The surface this antibody covered on its target, an elongation factor EF-Tu-like domain-containing protein from Actinoallomurus, was mainly two strands and the loop joining them, with a few charged residues around the rim. Nothing here has been tested at the bench: the structures and the outcomes alike are computed predictions.

The target sequence: MSTHDFHFVVERVFGIAGRGTVAVGTLVSGQVTSGDTVCLHTDAGIVRVDDVWVELTGAGTDRLALLFRGLTKEDLLPGTIVRSCRD

The starting antibody, heavy then light variable domain: VH: QVQLVQSGGEVKKPGASVKVSCKASGYTFTDDYISWVRQAPGQGLEWMGWIDPDDGETNYEQKFQGRVTMTTDTSTGTAYMELRSLTSDDTAVYYCARVNDLSNTWIYAYVMDVWGQGTTVTVSS VL: DIQLTQSPDSLAVSLGERATINCKSSQSLFLRIFSRNALAWYQQKPGQPPKLLIYWASNRASGVPDRFSGSGSGTDFTLTISSLQAEDVAVYYCQQTRSRSKTFGGGTKVDIK

Modelled complex:
């Protein structure tokens, strides 16, 4: 499925006690909607992560903040690429 | 019937460059990274880097950064590895390998599941 | 920079006996997000390219005989050949895939006693 070629680069990561982990970064292309499933391209492999939430969009900018409720700061590193999952 | 077929062996002088080809067949070429691994005579395996044929992005081992260029030609399904400024320490068999996750799970490993036959590069004065 | 140390450098095992190969990593290869260890094992027979045996430390690749198994976690990993066959004469390599650099161990040569 390539109609939504979502591509986001993680720049900064913040843990929020009791809520999860927020990744702030640059949207390179495409779009994401709260509740979507995405794929994390890490140094070690690719992992599918459900239920991503959009916390912040900058009007007229390419900045996003994404909340990952099931992840910790140690699960996300700056430079991680977040993309649409390949089917 | 996934197959990677490499170009023939080469003899080079120090200071020259070598470009090894790797022709892929039996799968969608742009789906998987191509890794390059070399093995000096009597030695172990040394990972050199990989390329994503889908967008041309590369990940080079730091030792080779600046001396190696990996490219692809998606119209022919061929990957290339060029190593410049050769020394005798570069004498080795050079392998290409497909990076693919063999499981149908929610996680994918970066493993080399199919390998080319190898290309011997000899650097001698 | 993750270093892998294999032991022994070589071993000779009688046909039908167990062969045990160890791989020790300078850093933990366990990744919580994957619930897996980023370690693979390869077999290289004389005159041939390497062949993938094990990924994620313990998952057997398709077509690999049941006598091959991988185990371990964190920094200590083992490849076991439960009943050595003549065709298992090879050099075996571990590889870490945790970092951007995909480091191989030095190899372990397995021969028939």
């Amino acid at each position: 499925m390539s109609t939504h070629d979502f591509h986001f680069v993680v720049e900064r990561v913040f843990g929020i006690a009791g809520r999860g982990t927020v990744a702030v970064g640059t949207l390179v292309s495409g779009q994401v909607t709260s509740g979507d499933t995405v794929c994390l391209h890490t140094d070690a492999g690719i992992v599918r992560v459900d239920d991503v939430w959009v916390e912040l969009t900058g009007a007229g900018t390419d900045r996003l903040a994404l909340l990952f409720r099931g992840l910790t700061k140690e699960d996300l590193l700056p430079g991680t690429i977040v993309r649409s999952c390949r089917d | 019937q996934v197959q990677l077929v490499q170009s023939g062996g080469e003899v080079k002088k120090p200071g020259a460059s070598v470009k090894v080809s790797c022709k892929a067949s039996g799968y969608t070429f742009t789906d998987d990274y191509i890794s390059w691994v070399r093995q000096a005579p009597g030695q172990g395996l040394e990972w050199m880097g990989w390329i994503d044929p889908d967008d041309g992005e590369t990940n080079y081992e730091q030792k080779f950064q600046g001396r190696v260029t990996m490219t692809t030609d998606t119209s022919t399904g061929t990957a290339y590895m060029e190593l410049r400024s050769l020394t005798s320490d570069d004498t080795a068999v050079y392998y290409c390998a497909r990076v693919n996750d063999l499981s149908n799970t929610w996680i994918y490993a970066y493993v080399m599941d199919v390998w080319g036959q190898g290309t011997t590069v000899t650097v001698s004065s | 920079d993750i270093q892998l140390t294999q032991s022994p450098d070589s071993l000779a095992v009688s046909l039908g006996e167990r062969a045990t190969i160890n791989c020790k990593s300078s850093q933990s290869l366990f990744l919580r997000i994957f619930s897996r260890n980023a370690l693979a094992w390869y077999q290289q027979k004389p005159g041939q390219p390497p062949k993938l045996l094990i990924y994620w430390a313990s998952n057997r690749a398709s077509g690999v005989p049941d006598r091959f198994s991988g185990s371990g976690s964190g920094t200590d990993f083992t490849l076991t050949i439960s009943s050595l066959q003549a065709e298992d004469v090879a050099v075996y390599y571990c590889q870490q895939t945790r970092s951007r650099s995909k480091t191989f161990g030095g190899g372990t040569k397995v021969d028939i006693k």

Residues are numbered sequentially along each chain, not by an antibody numbering scheme. H: and L: mark the antibody's heavy and light chains; residues without a prefix belong to the target.

In the starting model, CDR-H3 lay along the target strand Gly45 to Arg48. H:Trp106 and H:Tyr108 made backbone-to-backbone hydrogen bonds with Arg48 and Ile46, and the side chain of H:Tyr110 reached the backbone of Thr42. From the light chain, L:Ile33 and L:Phe34 covered the greasy patch around Val47, while L:Arg32 formed a salt bridge with Asp75. L:Arg100 and L:Lys102 sat by Asp43. This was the first parent sequence.

## Variant 1

The first variant carried H:Asp54Glu, in CDR-H2, and L:Arg100Leu, in CDR-L3. It is expected to bind about as strongly as the parent sequence, which was kept. H:Asp54 had no lasting contact with the target, and the longer glutamate only brushed Arg83. L:Leu100 still rested against Asp43, as the arginine had, although L:Leu31 nearby let go of Ala44. Probably little changed because neither original side chain was making a strong polar bond.

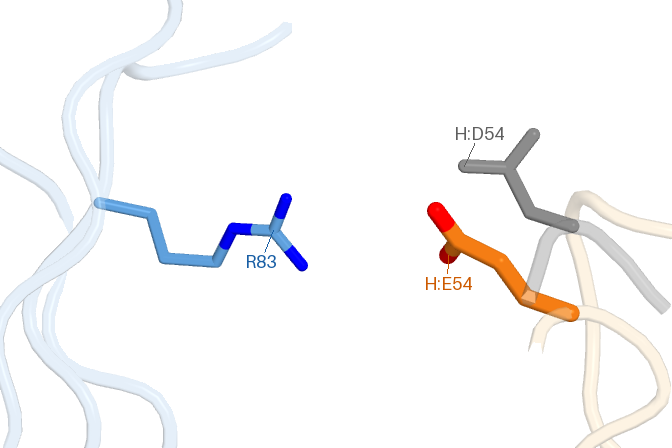
Close-up of H:Asp54Glu near the target's Arg83, with the old side chain in gray, the new one in orange and the target in blue. Each close-up shows one of several predicted models, with close polar atoms joined by dashes; a bond that most other predictions lack is treated as absent in the text.

## Variant 2

Next came two light-chain mutations, L:Ile33Gln in CDR-L1 and L:Arg100Gly in CDR-L3. This variant is expected to be a much weaker binder, and the parent sequence stayed in place. L:Ile33 had been nestled against Val47, Leu71 and Asp75, and L:Arg100 against Asp43. With both replaced, the model could not settle on a reliable way of docking, so there are no new contacts to read. A polar glutamine is a plausible misfit for a spot lined by valine and leucine, but the glycine also removed a side chain, and the two effects cannot be separated.

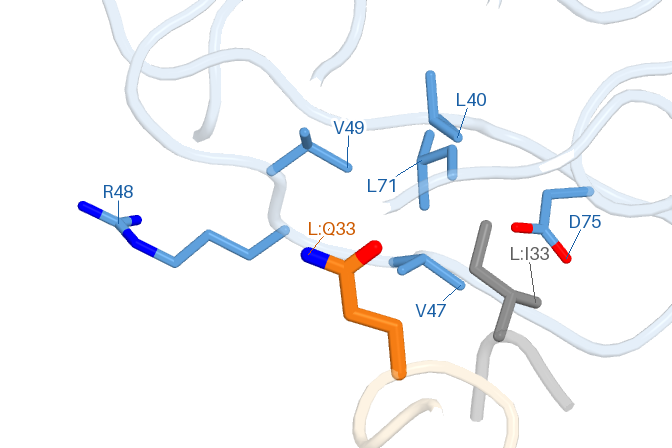
Close-up of L:Ile33Gln beside the target's Val47, Leu71 and Asp75.

## Variant 3

Here H:Asp55Thr, in CDR-H2, was joined by H:Tyr110Phe, in CDR-H3. A weaker binder is expected, so the parent sequence did not change. H:Asp55 had only grazed Arg83, and threonine made no steady contact at all. H:Phe110 kept the tyrosine's packing on the stretch from Asp43 to Ile46, but without the hydroxyl it lost the hydrogen bond to the backbone of Thr42. That missing bond is a likely part of the cost. Contacts from H:Trp106 to Asp50 and from H:Ile107 to Val47 disappeared too.

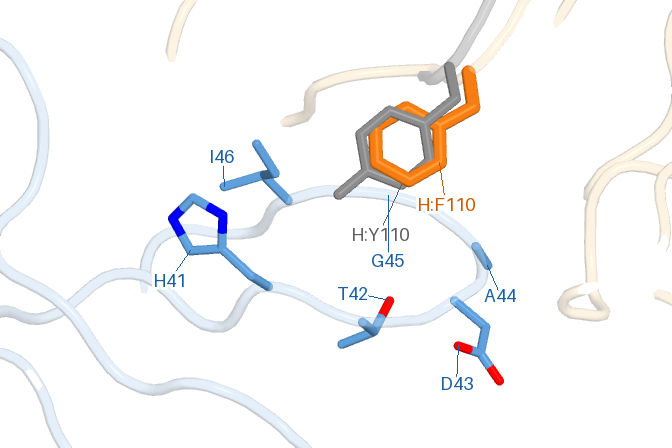
Close-up of H:Tyr110Phe against the target's Thr42, Asp43, Ala44 and Ile46.

## Variant 4

H:Asp55Tyr, in CDR-H2, was paired with L:Lys102Arg, in CDR-L3. The pair is expected to make a stronger binder, and it became the new parent sequence. Where the aspartate had grazed Arg83, H:Tyr55 lay against both His7 and Arg83. L:Arg102 held the same side-chain hydrogen bond to the backbone of Asp43 that the lysine had made. Elsewhere, H:Asp31 gained a salt bridge with Arg86, and H:Tyr110 exchanged its bond to Thr42 for one to His41. The larger aromatic surface at position 55 may have helped, though the mutations were not tested apart.

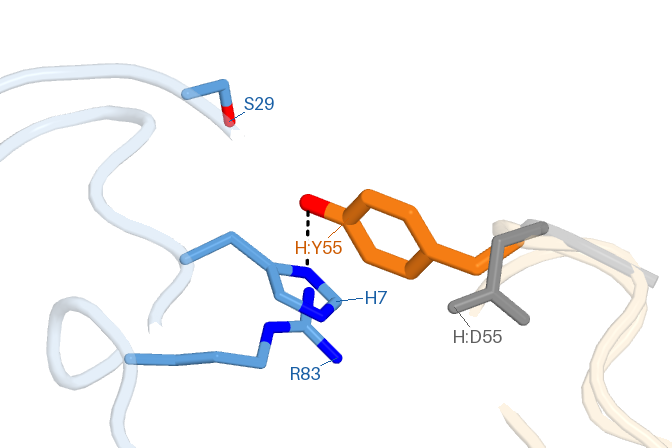
Close-up of H:Asp55Tyr by the target's His7 and Arg83, with the old binder laid onto the new pose.

## Variant 5

The following variant combined H:Tyr55Phe, in CDR-H2, with H:Ile107Leu, in CDR-H3. It is expected to be a weaker binder than the parent sequence, which was retained. H:Phe55 still packed on His7 and Arg83, so the loss of the hydroxyl left the listed contacts there intact. H:Leu107, by contrast, only skimmed Ile46 and Val47, where isoleucine had packed firmly on Val47. H:Trp106 also lost its backbone bond to Arg48. The poorer fit of leucine is one plausible reason, but the phenylalanine cannot be cleared of blame.

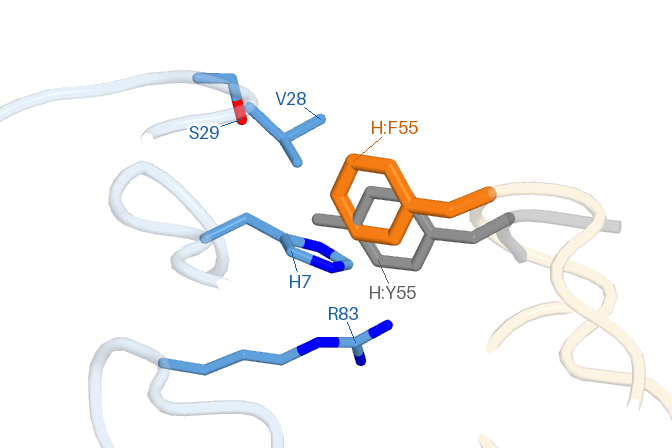
Close-up of H:Tyr55Phe beside the target's His7 and Arg83.

## Variant 6

Two heavy-chain tyrosines were replaced together: H:Tyr55Leu in CDR-H2 and H:Tyr110Lys in CDR-H3. The result is expected to be a far weaker binder, and the parent sequence was kept. H:Tyr55 had covered His7 and Arg83; H:Tyr110 had bonded to His41 and packed on Ala44, Gly45 and Ile46. No trustworthy docked arrangement emerged for the variant, so its contacts remain unknown. Both mutations gave up an aromatic ring, and the lysine also put a charge where a ring had packed on Ile46, which may be why the placement failed.

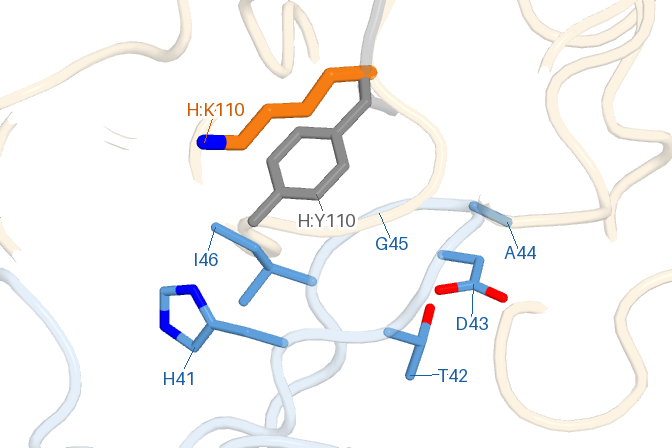
Close-up of H:Tyr110Lys near the target's His41, Ala44 and Ile46, with the variant laid onto the earlier design's pose.

## Variant 7

H:Tyr55Phe returned, this time with L:Arg102Gln in CDR-L3. Again a weaker binder is expected, and the parent sequence stood. H:Phe55 once more packed on His7 and Arg83. L:Gln102 lost touch with the target, ending the arginine's hydrogen bond to the backbone of Asp43, and neighboring L:Arg100 lost its own backbone bond to that residue. H:Tyr33 picked up a hydrogen bond to His41, but this evidently did not compensate. The shorter, uncharged glutamine probably contributed, without being proven the sole cause.

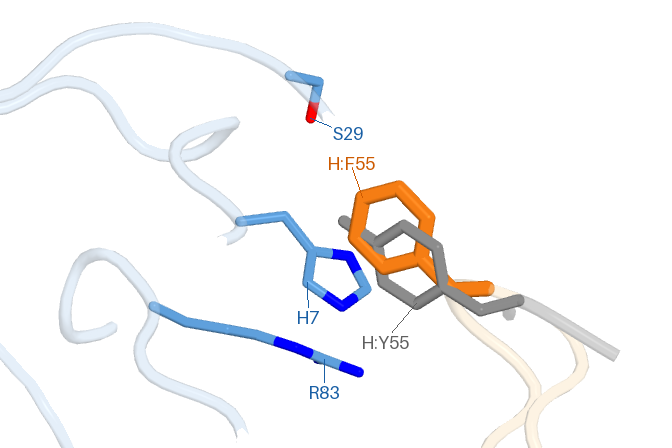
Close-up of H:Tyr55Phe beside the target's His7 and Arg83.

## Variant 8

This variant joined H:Asp31Glu, in CDR-H1, to L:Arg32Tyr, in CDR-L1. It is expected to be a weaker binder; the parent sequence carried on. H:Asp31 had bonded to Arg86 through its backbone and formed a salt bridge with it, and glutamate kept only the backbone bond. L:Arg32 had paired with Asp75 and hydrogen-bonded to the backbone of Gly70, whereas tyrosine merely touched Asp75. Losing salt bridges at both sites is a reasonable explanation, since tyrosine has no positive charge to offer Asp75.

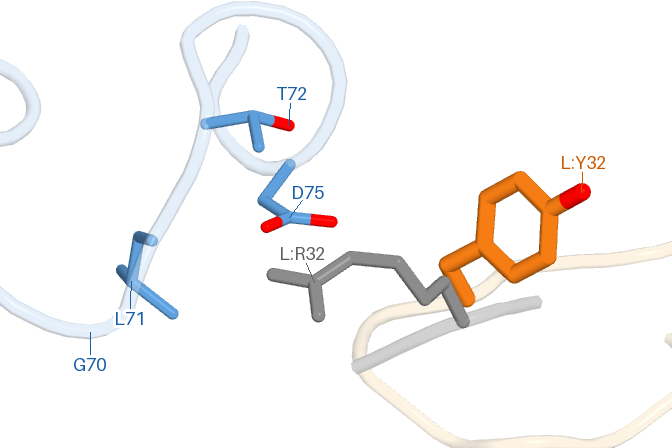
Close-up of L:Arg32Tyr near the target's Gly70 and Asp75.

## Variant 9

Two neighbors in CDR-H3 changed: H:Thr105Gln and H:Trp106Thr. Predicted binding was about level with the parent sequence, which was not replaced. H:Thr105 had barely met Arg48, and glutamine did not meet it steadily either. H:Trp106 had packed on Arg48 and Asp50 and shared a backbone hydrogen bond with Arg48; threonine kept none of this. The contacts do not explain why so visible a loss cost so little.

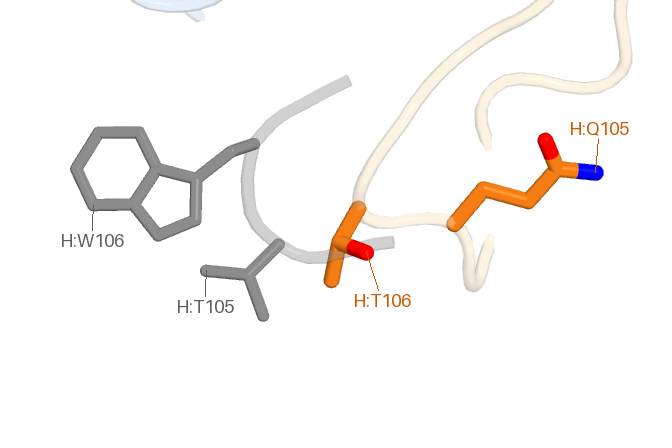
Close-up of H:Thr105Gln and H:Trp106Thr, with the old binder laid onto the new pose and no target residue close enough to be drawn.

## Variant 10

H:Trp106Asp, in CDR-H3, was combined with L:Arg100Leu, in CDR-L3. This variant is expected to be a stronger binder, and it took over as the parent sequence. H:Asp106 kept the backbone bond with Arg48 but gave up the tryptophan's packing on Arg48 and Asp50. L:Leu100 kept its backbone bond to Asp43 and its packing there, while the arginine's salt bridge went. A negative charge near Arg48 may be favorable, but the contacts show no clear source for the gain, and it belongs to the pair.

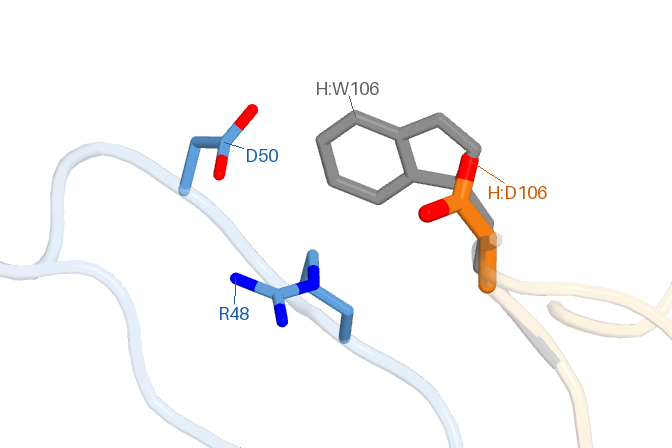
Close-up of H:Trp106Asp near the target's Arg48 and Asp50.

## Variant 11

H:Tyr55Leu, in CDR-H2, came back alongside L:Phe34Trp, in CDR-L1. A much weaker binder is expected, leaving the parent sequence as it was. H:Tyr55 had by now added a hydrogen bond to Asp5 to its packing on His7 and Arg83, and L:Phe34 was tucked against Thr42, Gly45, Ile46 and Val47. The variant yielded no dependable pose. Leucine cannot supply tyrosine's hydrogen bond, and tryptophan may be too large for the phenylalanine's place; either could be responsible.

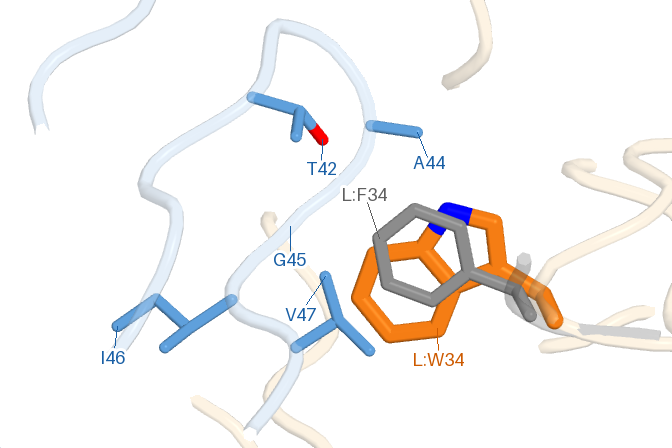
Close-up of L:Phe34Trp against the target's Thr42, Gly45, Ile46 and Val47.

## Variant 12

The next pair was H:Asp31Ser, in CDR-H1, with L:Phe34Leu, in CDR-L1. Predicted binding fell far below that of the parent sequence, which remained. H:Asp31 had packed on Arg86 and bonded to it through its backbone; L:Phe34 had filled the patch from Thr42 to Val47. Once more the model gave no convincing placement. Serine removed a negative charge facing Arg86 and leucine removed an aromatic ring, so both are suspects.

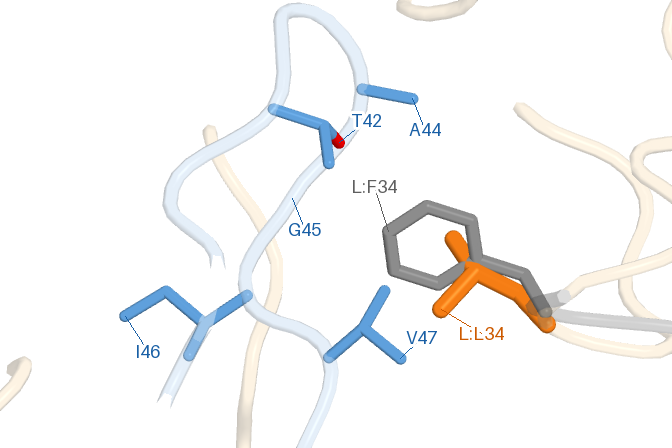
Close-up of L:Phe34Leu against the target's Thr42, Gly45, Ile46 and Val47.

## Variant 13

H:Asp54Phe, in CDR-H2, was tried with H:Asp101Glu, in CDR-H3. The two designs are expected to bind about equally well, and the parent sequence was kept. H:Asp54 had formed a salt bridge with Arg83 while sitting uncomfortably close to the like-charged Asp5; phenylalanine made no steady contact. H:Glu101 still packed on Ile46 and added a salt bridge with Arg86. One charge pair lost and another gained may have roughly balanced.

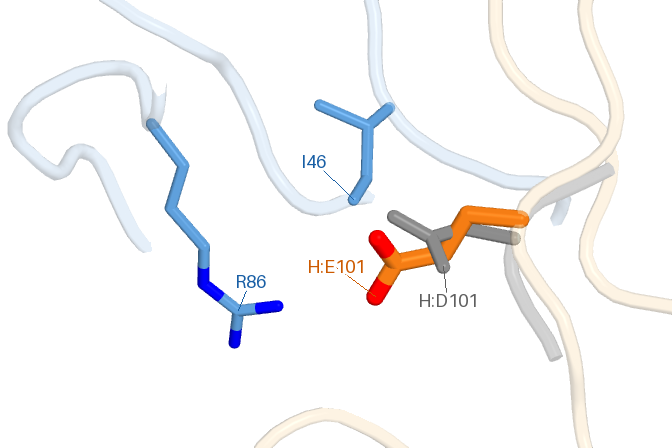
Close-up of H:Asp101Glu by the target's Ile46 and Arg86.

## Variant 14

H:Tyr55Asp, in CDR-H2, was made together with L:Ile33Leu, in CDR-L1. It is expected to be a weaker binder, so the parent sequence held. H:Asp55 lost all that the tyrosine had provided: the bond to Asp5 and the packing on His7 and Arg83. L:Leu33 still packed on Val47 and Asp75 but no longer on Leu71. The lost aromatic contact at position 55 is the larger visible change and perhaps the main one.

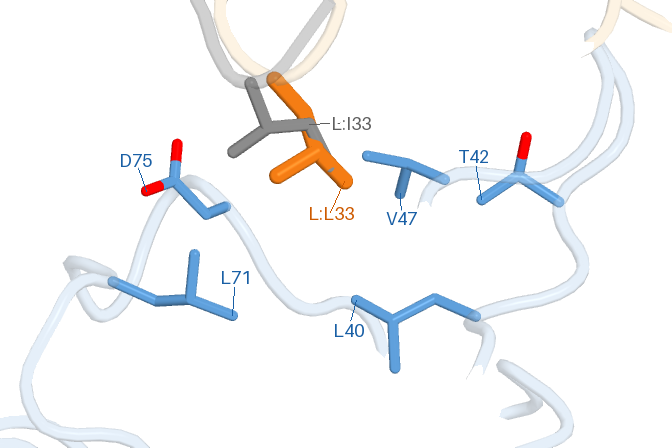
Close-up of L:Ile33Leu near the target's Val47, Leu71 and Asp75.

## Variant 15

H:Glu57Ser, in CDR-H2, was coupled with H:Asn100Gly, in CDR-H3. The variant is expected to be a stronger binder and became the parent sequence. H:Glu57 had hydrogen-bonded to His7, and serine did not reach the target. H:Tyr55, however, now made a hydrogen bond to His7 itself. Position 100 touched nothing before or after, and H:Asp101 stopped packing on Ile46. The tyrosine's new bond may offset the glutamate's lost one, but the contacts do not account for the whole improvement.

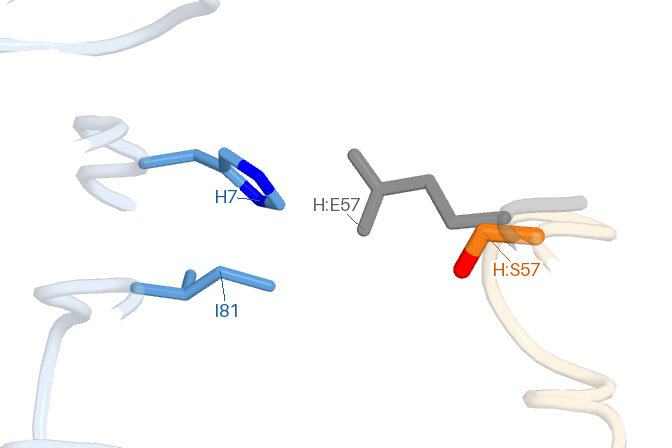
Close-up of H:Glu57Ser near the target's His7.

## Variant 16

Two further CDR-H3 mutations followed, H:Tyr108Glu and H:Val111Ile. No real change in binding is expected, and the parent sequence stayed. H:Glu108 kept the backbone bond with Ile46 and the packing on it, and gained a salt bridge with Arg86. H:Val111 had no steady contact, nor did isoleucine. The added charge pair seemingly brought no net benefit.

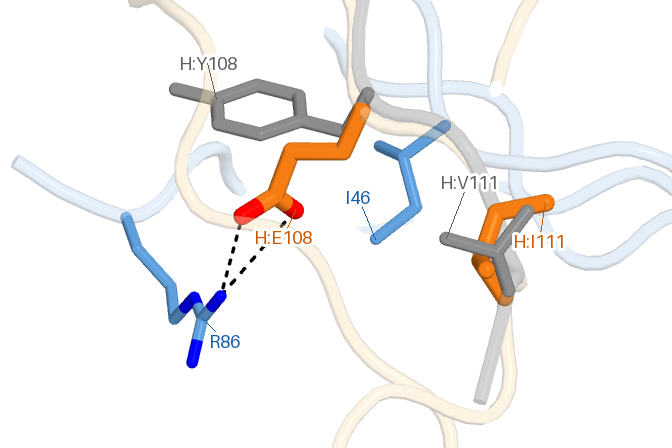
Close-up of H:Tyr108Glu and H:Val111Ile near the target's Ile46 and Arg86.

## Variant 17

On the light chain, L:Ala38Gln in CDR-L1 was paired with L:Ser99Thr in CDR-L3. This variant is expected to match the parent sequence, which was retained. L:Gln38 newly packed on Ala44, while L:Thr99 grazed Asp43 just as serine had. H:Asp31 lost its salt bridge with Arg86, which may have cancelled the small gain.

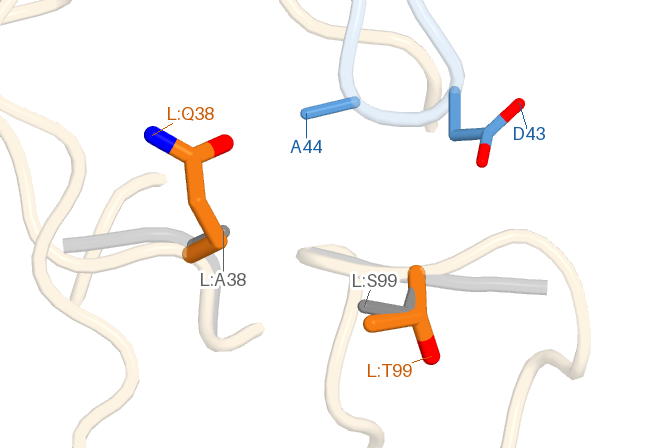
Close-up of L:Ala38Gln and L:Ser99Thr near the target's Asp43 and Ala44.

## Variant 18

The last variant held H:Asp106Ile, in CDR-H3, and L:Leu100Asn, in CDR-L3. It is expected to be a far weaker binder, and the parent sequence was unchanged. H:Asp106 had packed on Arg48 and shared a backbone bond with it; isoleucine only brushed Ile46 and Arg48. L:Asn100 still packed on Asp43 but lost the backbone bond that leucine had kept. Isoleucine offers no charge to Arg48, which may matter, though the blame is shared.

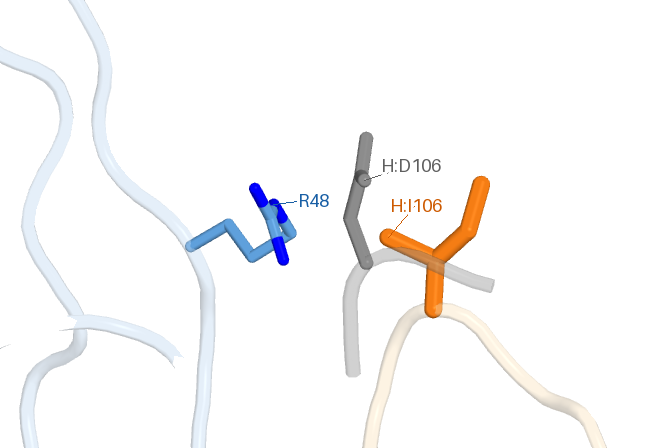
Close-up of H:Asp106Ile near the target's Arg48.

## What this target wants

The best design was therefore the parent sequence set by variant 15, expected to be a far stronger binder than the starting antibody: VH: QVQLVQSGGEVKKPGASVKVSCKASGYTFTDDYISWVRQAPGQGLEWMGWIDPDYGSTNYEQKFQGRVTMTTDTSTGTAYMELRSLTSDDTAVYYCARVGDLSNTDIYAYVMDVWGQGTTVTVSS VL: DIQLTQSPDSLAVSLGERATINCKSSQSLFLRIFSRNALAWYQQKPGQPPKLLIYWASNRASGVPDRFSGSGSGTDFTLTISSLQAEDVAVYYCQQTRSLSRTFGGGTKVDIK

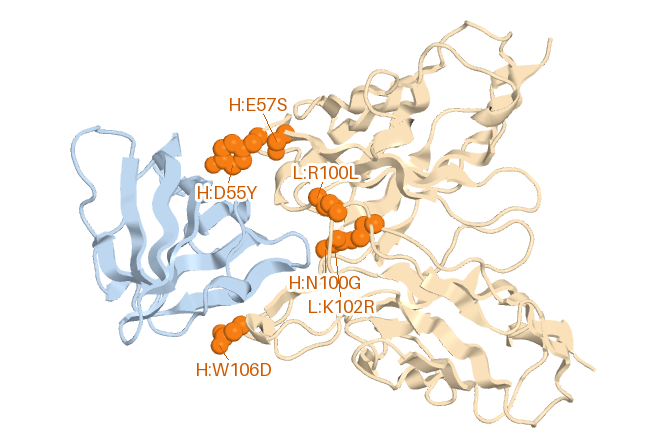
The whole final complex, with the target pale blue, the binder pale orange and the side chains that differ from the start shown as orange spheres.

The predictions favored aromatic side chains at two heavy-chain positions. At H:55, tyrosine suited His7 and Arg83; phenylalanine kept the packing yet appeared only in weaker variants, and leucine only in failed ones. At H:110, tyrosine combined packing on Ala44 to Ile46 with a hydrogen bond that phenylalanine could not make.

On the light chain, they favored isoleucine at L:33 and phenylalanine at L:34 over the greasy patch around Val47; every replacement tried there came in a weaker variant. Around the rim, charge mattered: aspartate at H:31 for Arg86, arginine at L:32 for Asp75, and lysine or arginine at L:102 for the backbone of Asp43. Leucine served well at L:100, while glycine and asparagine appeared only in much weaker variants. Aspartate at H:106 was favored beside Arg48, and isoleucine looked risky.

Not every contact was worth chasing. Changes at H:54, H:101, H:108 and L:38 left predicted binding level, even where a salt bridge or packing was gained. Since every variant carried two mutations, these are leanings for each position, not separate verdicts.